# Antibody Fv variants against a CopY family regulator

The target was a bacterial CopY family transcriptional regulator: MSKSAKFEGYGKLLGSLEQDIMELLWNKGEASGREVHANIASSRQVALTTVLTVLERLAKKGLVRKTKGESVFLFRPGYTRDEFARAVSQDVFKGIMDISSSGICASFVDALADADPDELERLSALIDSKKRELQEKEGK

The starting Fv, numbered sequentially along each chain, was: VH: QVQLQESGPGLVKPSQTLSLTCSFSGFSLTDDDVAVGWIRQPSGKGLEWLAHINQYMPPTYNPSLKSRLTISKDTSKNQVSLKITSVTAADTAVYFCARVTGATFWLPSWGQGTLVTVSS VL: DIQMTQSTSSLSASVGDRVTITCRASQSIGYHLNWYQQKPGKAVKLLIYWVDDLESGVPSRFSGSGSGTDYTLTISSLQQEDFATYFCQQDDGQHLTFGQGTKLEIK

In silico complex, binder last:
């Protein structure tokens, strides 16, 4: 059970071209594949067809939204940079927790206490805040 | 052959939590270009999107209902579930699950729907 | 929030008629407009996506048009099986929204 729980998409590293494309879209908001290629080609030798293939792959993963433009397709980020970073962090932690939830939690708390004891108080406050949030979703 | 089927309680009392399950076949959440979503329709009224979930990113919720909604997945069982807390008569509706295209967000395949009535 | 309005809630027509159903968005949504058909006791069916692209298996008598905020579904020669409720849906915003529906009834 825990061995079959793996990082479905989040735990995979984006290739360097995929990361460059995502950073471009996060900065520009929306662009055609040709516009993405033109910006990437200024610093990286890559064909237009390669950029288009990677954009389609990112779109099928839901990381990029594809839309119909007047004469070309347009692409925009499916999620903000912060949303993506948060999802990746949660997915990595969840995979580790499936191996040993009690051991991982204890090890994290111990490491945090050793590195910065004041962060324990901040962690406690975050846990309390999350508990209240979960109680409100349960309806009482 | 893509199929989706909703299951739910039929009748729920006010202030309780409504739980729904979508069981699907013919596709998996691990496939490319896939999400699963929930839509509801009060009697004689229009369609209201509630939430959707894919394999990669956190769920997306209708913001007017977000504080009461939780969508979750069990990829190995081909199931997606929805909870709605603190229900009222306004939550009485037919509830549909549907496959959502991952890149473009149209809904090519829907379940038949299940009626949930909120009544004392 | 992007609101979708179908101002006509019900429309009567006869087999063979050309039927037009309209949908208005509260802001410009470009090509982000899809059409669905709902019949009692049946699963909802996607007809048209991206304003004017016909879903596989949908008869060619269905067509879509529009831009900006105003969109139209057209049935060129109404068939008996086309009596149903029709919904538009936008996918431009983070939140998907539907029109209220237009019920097409036999005259």
């Amino acid at each position: 059970m825990s061995k079959s729980a793996k990082f479905e998409g989040y735990g995979k590293l984006l290739g360097s071209l995929e990361q460059d494309i995502m950073e471009l879209l996060w900065n520009k908001g929306e662009a055609s594949g040709r516009e993405v290629h033109a910006n990437i080609a200024s610093s990286r030798q890559v064909a237009l067809t390669t950029v288009l293939t990677v954009l389609e792959r990112l779109a099928k993963k839901g990381l990029v939204r594809k839309t119909k433009g007047e004469s070309v397709f347009l692409f925009r980020p499916g999620y903000t940079r912060d949303e993506f970073a948060r999802a990746v962090s949660q997915d990595v932690f969840k995979g580790i927790m499936d191996i040993s939830s009690s051991g991982i939690c204890a090890s994290f708390v111990d490491a945090l206490a050793d590195a910065d004891p004041d962060e324990l108080e901040r962690l406690s406050a975050l846990i309390d805040s999350k508990k209240r949030e979960l109680q409100e979703k349960e309806g009482k | 052959q893509v199929q989706l089927q909703e299951s739910g309680p039929g009748l729920v009392k006010p202030s309780q939590t409504l739980s729904l399950t979508c069981s699907f076949s013919g596709f998996s959440l691990t496939d490319d270009d896939v999400a699963v979503g929930w839509i509801r329709q009060p009697s004689g009224k229009g369609l209201e999107w509630l939430a959707h979930i894919n394999q990669y990113m956190p769920p997306t919720y209708n913001p007017s209902l977000k504080s009461r909604l939780t969508i979750s997945k069990d990829t190995s069982k081909n199931q997606v579930s929805l909870k709605i807390t603190s229900v009222t008569a306004a939550d009485t509706a037919v509830y549909f699950c549907a496959r959502v295209t991952g890149a473009t967000f149209w809904l090519p395949s829907w379940g038949q729907g299940t009626l949930v009535t909120v009544s004392s | 929030d992007i609101q979708m309005t179908q101002s006509t809630s019900s429309l009567s027509a006869s087999v063979g008629d050309r039927v037009t159903i309209t949908c208005r968005a509260s802001q410009s949504i470009g090509y982000h407009l899809n059409w669905y058909q709902q019949k009692p006791g049946k699963a909802v069916k996607l007809l048209i996506y991206w304003v004017d692209d016909l879903e596989s298996g949908v008869p060619s008598r269905f067509s879509g048009s529009g831009s900006g905020t105003d969109y139209t579904l057209t049935i060129s020669s109404l068939q008996q099986e086309d009596f149903a409720t029709y919904f538009c849906q936008q996918d431009d915003g983070q939140h998907l929204t539907f029109g209220q529906g237009t019920k097409l009834e036999i005259k």

All structures and changes in binding described here were computed, and none was tested at the bench.

## Heavy-chain Q55D + A103S + F105Y with light-chain Y31D

Heavy-chain Q55 grazed target E8, A103 lay against target A59 and paired backbones with K66, and F105 rested on target R65. Light-chain Y31 covered target K68. With all four mutated, predicted binding was reduced. The variant could not be placed reliably, and no one mutation could be blamed.

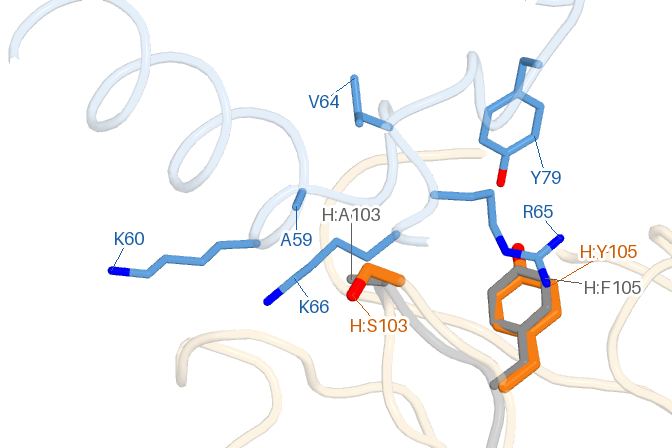
Heavy-chain A103S + F105Y near target A59, R65 and K66, with old side chains gray, new ones orange and target residues blue. Each close-up shows one of several predicted models, with close polar atoms joined by dashes; the text goes by what most predictions agree on, which may be fewer bonds.

## Heavy-chain Y56Q

Y56 lay against target Y10 and K61, with a backbone hydrogen bond to Y10. Computed binding went down with glutamine, and no dependable pose emerged. A flexible amide was probably a poor substitute for the ring's broad face.

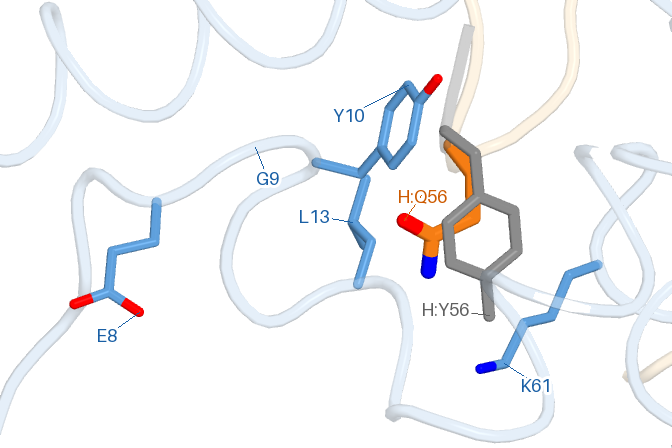
Heavy-chain Y56Q beside target Y10 and K61.

## Heavy-chain M57Q

M57 sat among target Y10, L63, Y79, F84 and A87, and made a backbone hydrogen bond to Y10. The glutamine variant was far inferior by the score. Its placement was uncertain, but burying a polar amide in this hydrophobic pocket would likely be costly.

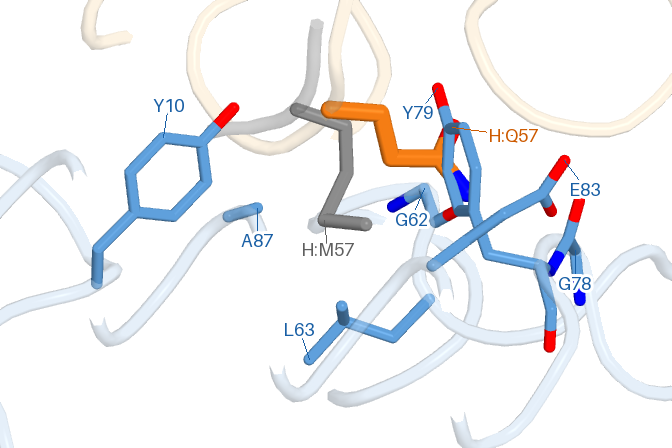
Heavy-chain M57Q, overlaid on the earlier pose, among target Y10, L63, Y79 and A87.

## Heavy-chain T30S + T60R + F105Y with light-chain D91R

Heavy-chain T30 and T60 skimmed target E8 and Y79, respectively. Target R65 contacted heavy-chain F105 and shared a backbone hydrogen bond with light-chain D91. Computed binding fell steeply, leaving no credible pose. An arginine beside target R65 may have been repelled, although that mutation was not isolated.

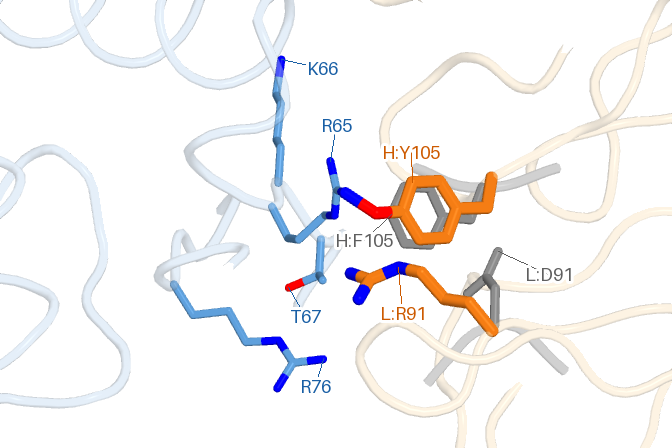
Light-chain D91R and heavy-chain F105Y near target R65 and R76.

## Light-chain Y31V

The ring of Y31, in CDR-L1, lay along target K68. Valine greatly reduced predicted binding. No trustworthy complex was obtained, but a short, branched side chain presumably could not cover the lysine's aliphatic stem as the ring had.

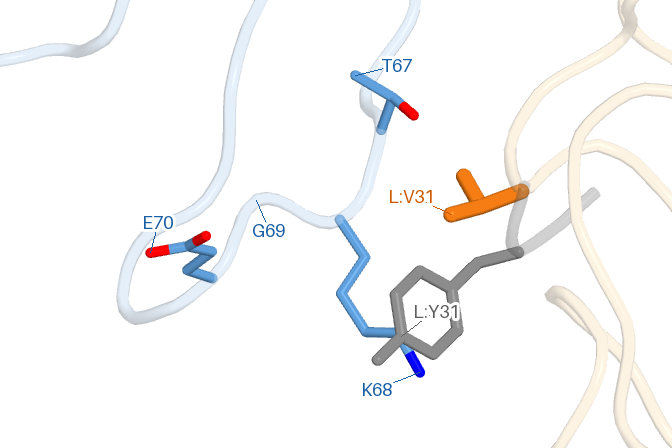
Light-chain Y31V beside target K68 and G69.

## Heavy-chain Y56N + T104H

Y56 contacted target Y10 and K61, while T104 only brushed target R65 and K66. Predicted binding was essentially unchanged, and the starting Fv remained the working design.

N56 held no lasting contact, and H104 just reached target Y79. Several heavy-chain contacts disappeared: M57 with target L63, T85 with target K137, and the A103 backbone bond to target K66. The contacts did not explain why these losses were tolerated.

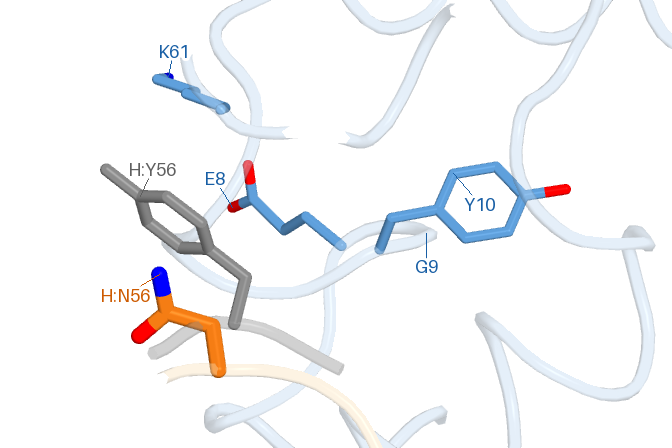
Heavy-chain Y56N near target Y10 and K61.

## Heavy-chain Y56S + A103D

These mutations replaced the ring against target Y10 and K61 and the alanine beside target A59 and K66. Computed binding went down sharply, with no reliable pose. Lost aromatic packing, a charge pressed against the target backbone, or both could have been responsible.

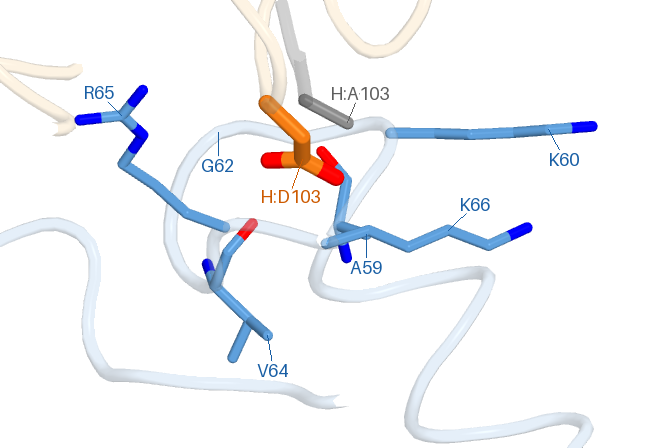
Heavy-chain A103D, overlaid on the earlier pose, near target A59 and K66.

## Heavy-chain T30H + D32Y + P58L + A103E

T30 grazed target E8, D32 leaned on target K60, P58 met target A87, and A103 adjoined target A59 and K66. The variant was much inferior by the score and could not be positioned with confidence. Every replacement was larger, so crowding was a plausible cause.

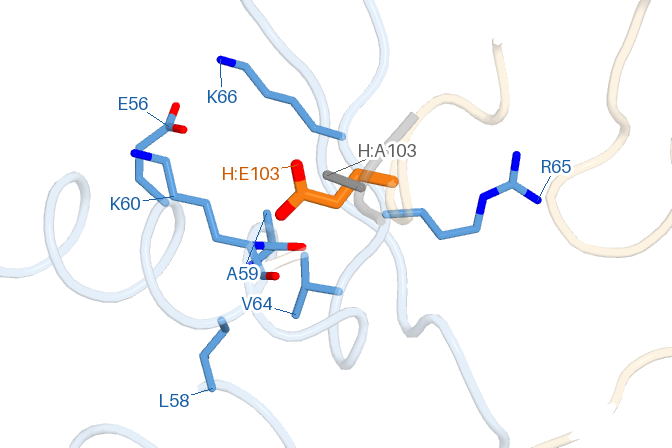
Heavy-chain A103E, overlaid on the earlier pose, near target A59, V64 and K66.

## Heavy-chain A103S

A103, in CDR-H3, touched target A59 and paired backbones with K66. Serine alone improved predicted binding, and this variant became the working design.

S103 kept both contacts and added a backbone hydrogen bond with target R65, while heavy-chain N54 gained a hydrogen bond to target Y79. Serine seemed small enough to fit while offering an extra polar group. Its benefit had been hidden among the other mutations of the first variant.

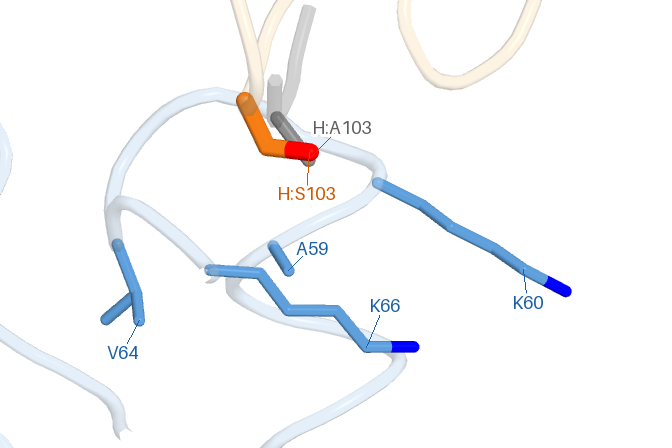
Heavy-chain A103S beside target A59, V64 and K66.

## Light-chain D91Q + G93Q

In CDR-L3, D91 made a backbone hydrogen bond with target R65, which G93 now only skimmed. The paired glutamines left computed binding about level and were not kept. Q91 preserved the bond and Q93 stayed marginal, suggesting that neither contact depended much on the original side chain.

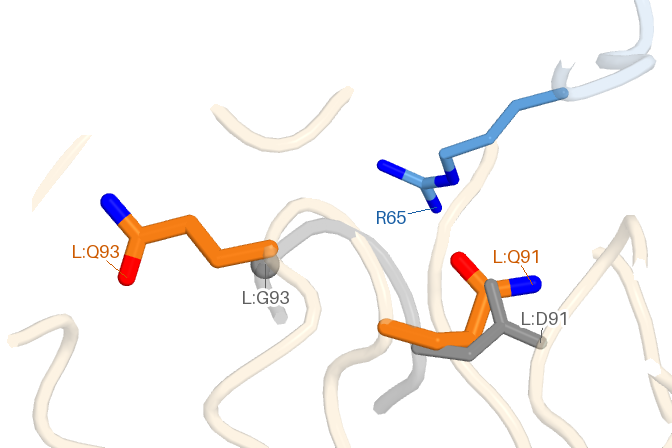
Light-chain D91Q + G93Q beside target R65.

## Heavy-chain T60R with light-chain G93S

Heavy-chain T60 had no persistent target contact in the working design, and light-chain G93 grazed target R65. Predicted binding improved greatly, and both mutations were carried forward.

R60 lay against target Y79 and hydrogen-bonded to the G78 backbone, whereas S93 remained peripheral. Heavy-chain P58 gained packing and a backbone hydrogen bond with target Y79, and heavy-chain D32 formed a salt bridge with target K60. Heavy-chain N54 and M57 let go of target Y79 and A87, respectively. Arginine's reach offered a likely explanation, though this pair did not separate the two mutations.

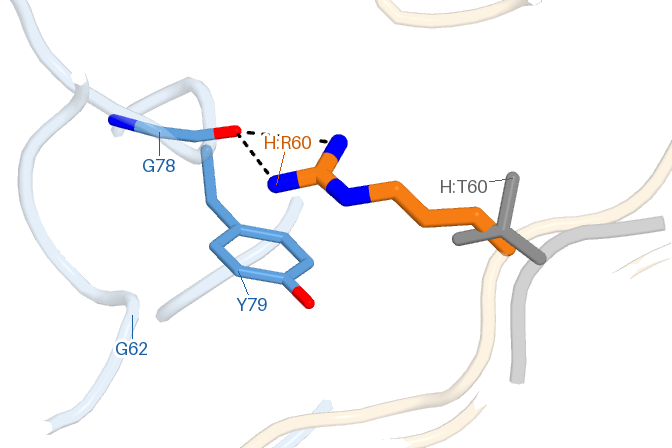
Heavy-chain T60R beside target G78 and Y79.

## Heavy-chain D32Q + N54E + P58L + S103E

D32 was salt-bridged to target K60, and N54 brushed target K61 and G62. P58 contacted target Y79 and A87, while S103 engaged target A59, R65 and K66. Computed binding dropped a long way, and no convincing pose remained. As with the earlier acidic residues at heavy-chain 103, a poor fit there was plausible but confounded by other mutations.

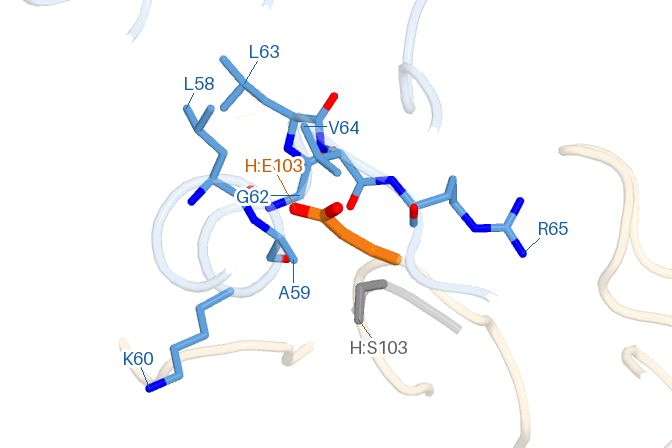
Heavy-chain S103E, overlaid on the earlier pose, near target A59, V64 and R65.

## Heavy-chain Y56F + T104N with light-chain Y31P + D92G

Heavy-chain Y56 and T104 rested on target K61 and K66, respectively. Light-chain Y31 covered target K68 and G69, and D92 held target R76 through a salt bridge and a backbone hydrogen bond. Predicted binding was greatly reduced.

F56 still met target K61, and N104 bonded to the target K66 backbone. However, P31 retained only target K68, and G92 kept the backbone bond without the salt bridge. The hydrogen bonds from heavy-chain S103 to target K66 and from light-chain Q94 to target R65 also vanished. Together, these losses probably outweighed the new bond.

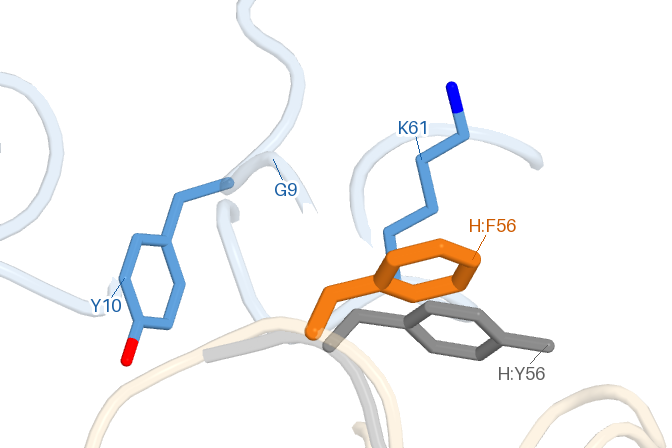
Heavy-chain Y56F beside target Y10 and K61.

## Heavy-chain R60Q

R60 bonded to the target G78 backbone and lay along Y79. With glutamine, computed binding went down markedly. Q60 scarcely reached target Y79, heavy-chain P58 lost its packing there, and light-chain Q94 lost its bond to target R65. New interactions of light-chain D91 and D92 with R65 did not compensate. This single mutation supported an important role for the arginine.

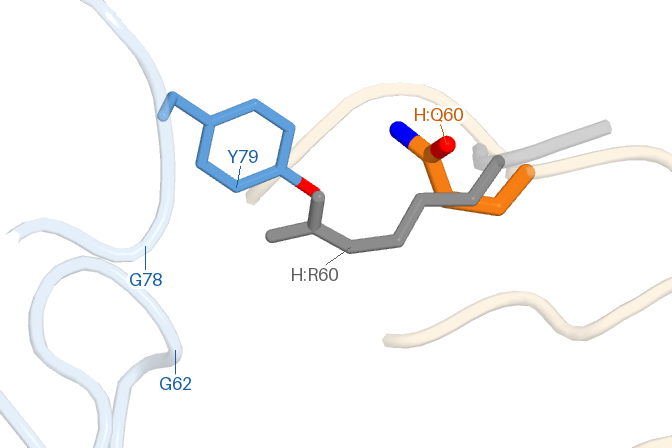
Heavy-chain R60Q near target G78 and Y79.

## Heavy-chain R60I

Isoleucine replaced the same arginine against target G78 and Y79. The variant was inferior by the score, so R60 stayed. I60 only grazed target Y79 and made no bond to G78. Target R65 gained a salt bridge with light-chain D91 but lost bonds to heavy-chain S103 and light-chain Q94. Apparently neither a shorter polar side chain nor a hydrophobic one reproduced arginine's combination of reach and hydrogen bonding.

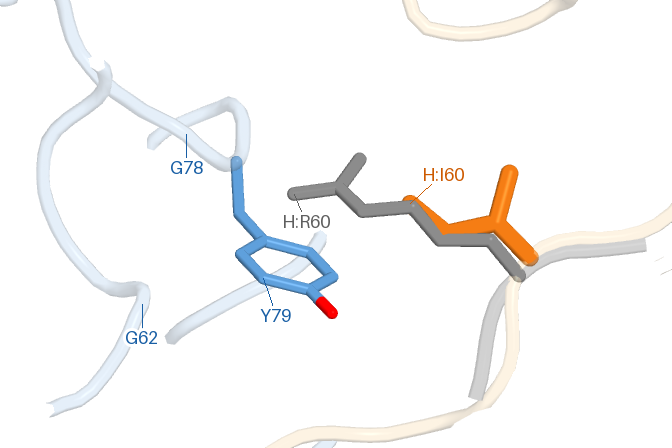
Heavy-chain R60I near target G78 and Y79.

## Heavy-chain G102A + F105Y with light-chain S93T + Q94D

Heavy-chain G102 skimmed target G62, and F105 rested on target R65. Light-chain S93 grazed that arginine, while Q94 hydrogen-bonded to it and to the target G78 backbone. Computed binding went up, making this the working design.

Y105 stayed on target R65, while A102, T93 and D94 made only glancing contacts. The Q94 bonds were lost, as was one from light-chain H32 to target R76. In the heavy chain, N54 gained a bond to the target K61 backbone, R60 a salt bridge with target E83, and T104 a backbone bond with target R65. The benefit may have come from the loops settling differently, and no single mutation could be credited.

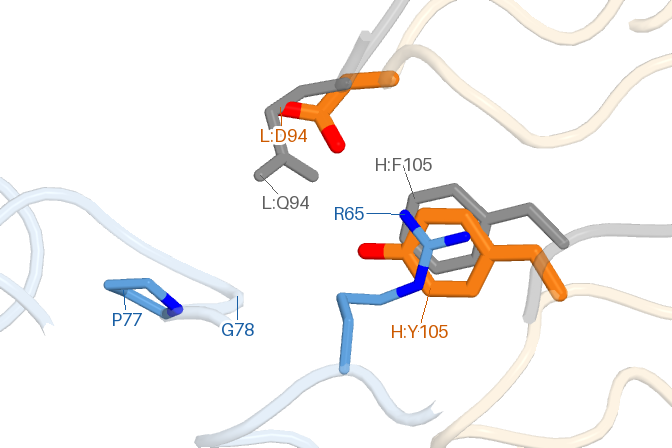
Light-chain Q94D and heavy-chain F105Y near target R65 and G78.

## Heavy-chain T60R + G102A + A103S + F105Y with light-chain G93T + Q94D

These accumulated mutations gave the best design overall, far superior to the start by the score and with a confidently modeled interface.

Its sequence was: VH: QVQLQESGPGLVKPSQTLSLTCSFSGFSLTDDDVAVGWIRQPSGKGLEWLAHINQYMPPRYNPSLKSRLTISKDTSKNQVSLKITSVTAADTAVYFCARVTASTYWLPSWGQGTLVTVSS VL: DIQMTQSTSSLSASVGDRVTITCRASQSIGYHLNWYQQKPGKAVKLLIYWVDDLESGVPSRFSGSGSGTDYTLTISSLQQEDFATYFCQQDDTDHLTFGQGTKLEIK

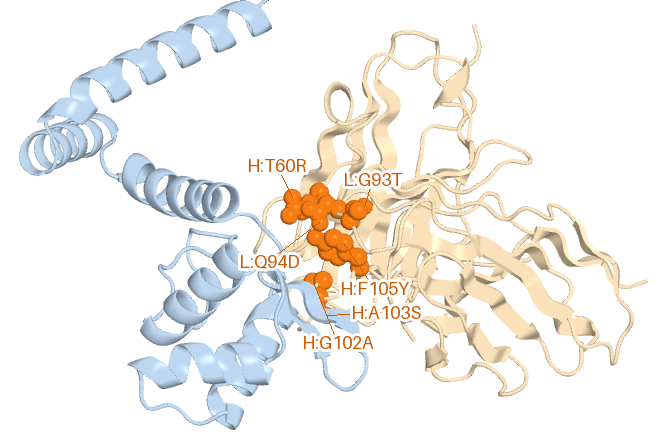
The whole final complex, with the target pale blue, the binder pale orange and side chains that differ from the start as orange spheres.

## What the predictions favored

In heavy-chain CDR-H2, the predictions favored hydrophobic M57 among target Y10, L63 and Y79, with P58 alongside and a long, positively charged R60 reaching target G78, Y79 and E83. Heavy-chain Y56 was preferred to glutamine, although asparagine was tolerated together with T104H. In CDR-H3, small, polar S103 suited the backbone pairing with target K66, and an aromatic residue at 105 covered target R65.

On the light-chain side, the best models surrounded target K68 with aromatic Y31 and W50 and acidic D52 and D53, though only Y31 was varied. Acidic light-chain D92 paired with target R76, while light-chain 93 accepted several side chains.

The clearest things to avoid were a polar amide at heavy-chain 57, a shorter side chain at heavy-chain 60, and loss of the ring at light-chain 31. On the weaker evidence of combined mutations, the predictions also disfavored an acid at heavy-chain 103, arginine at light-chain 91, and removal of the charge at light-chain 92.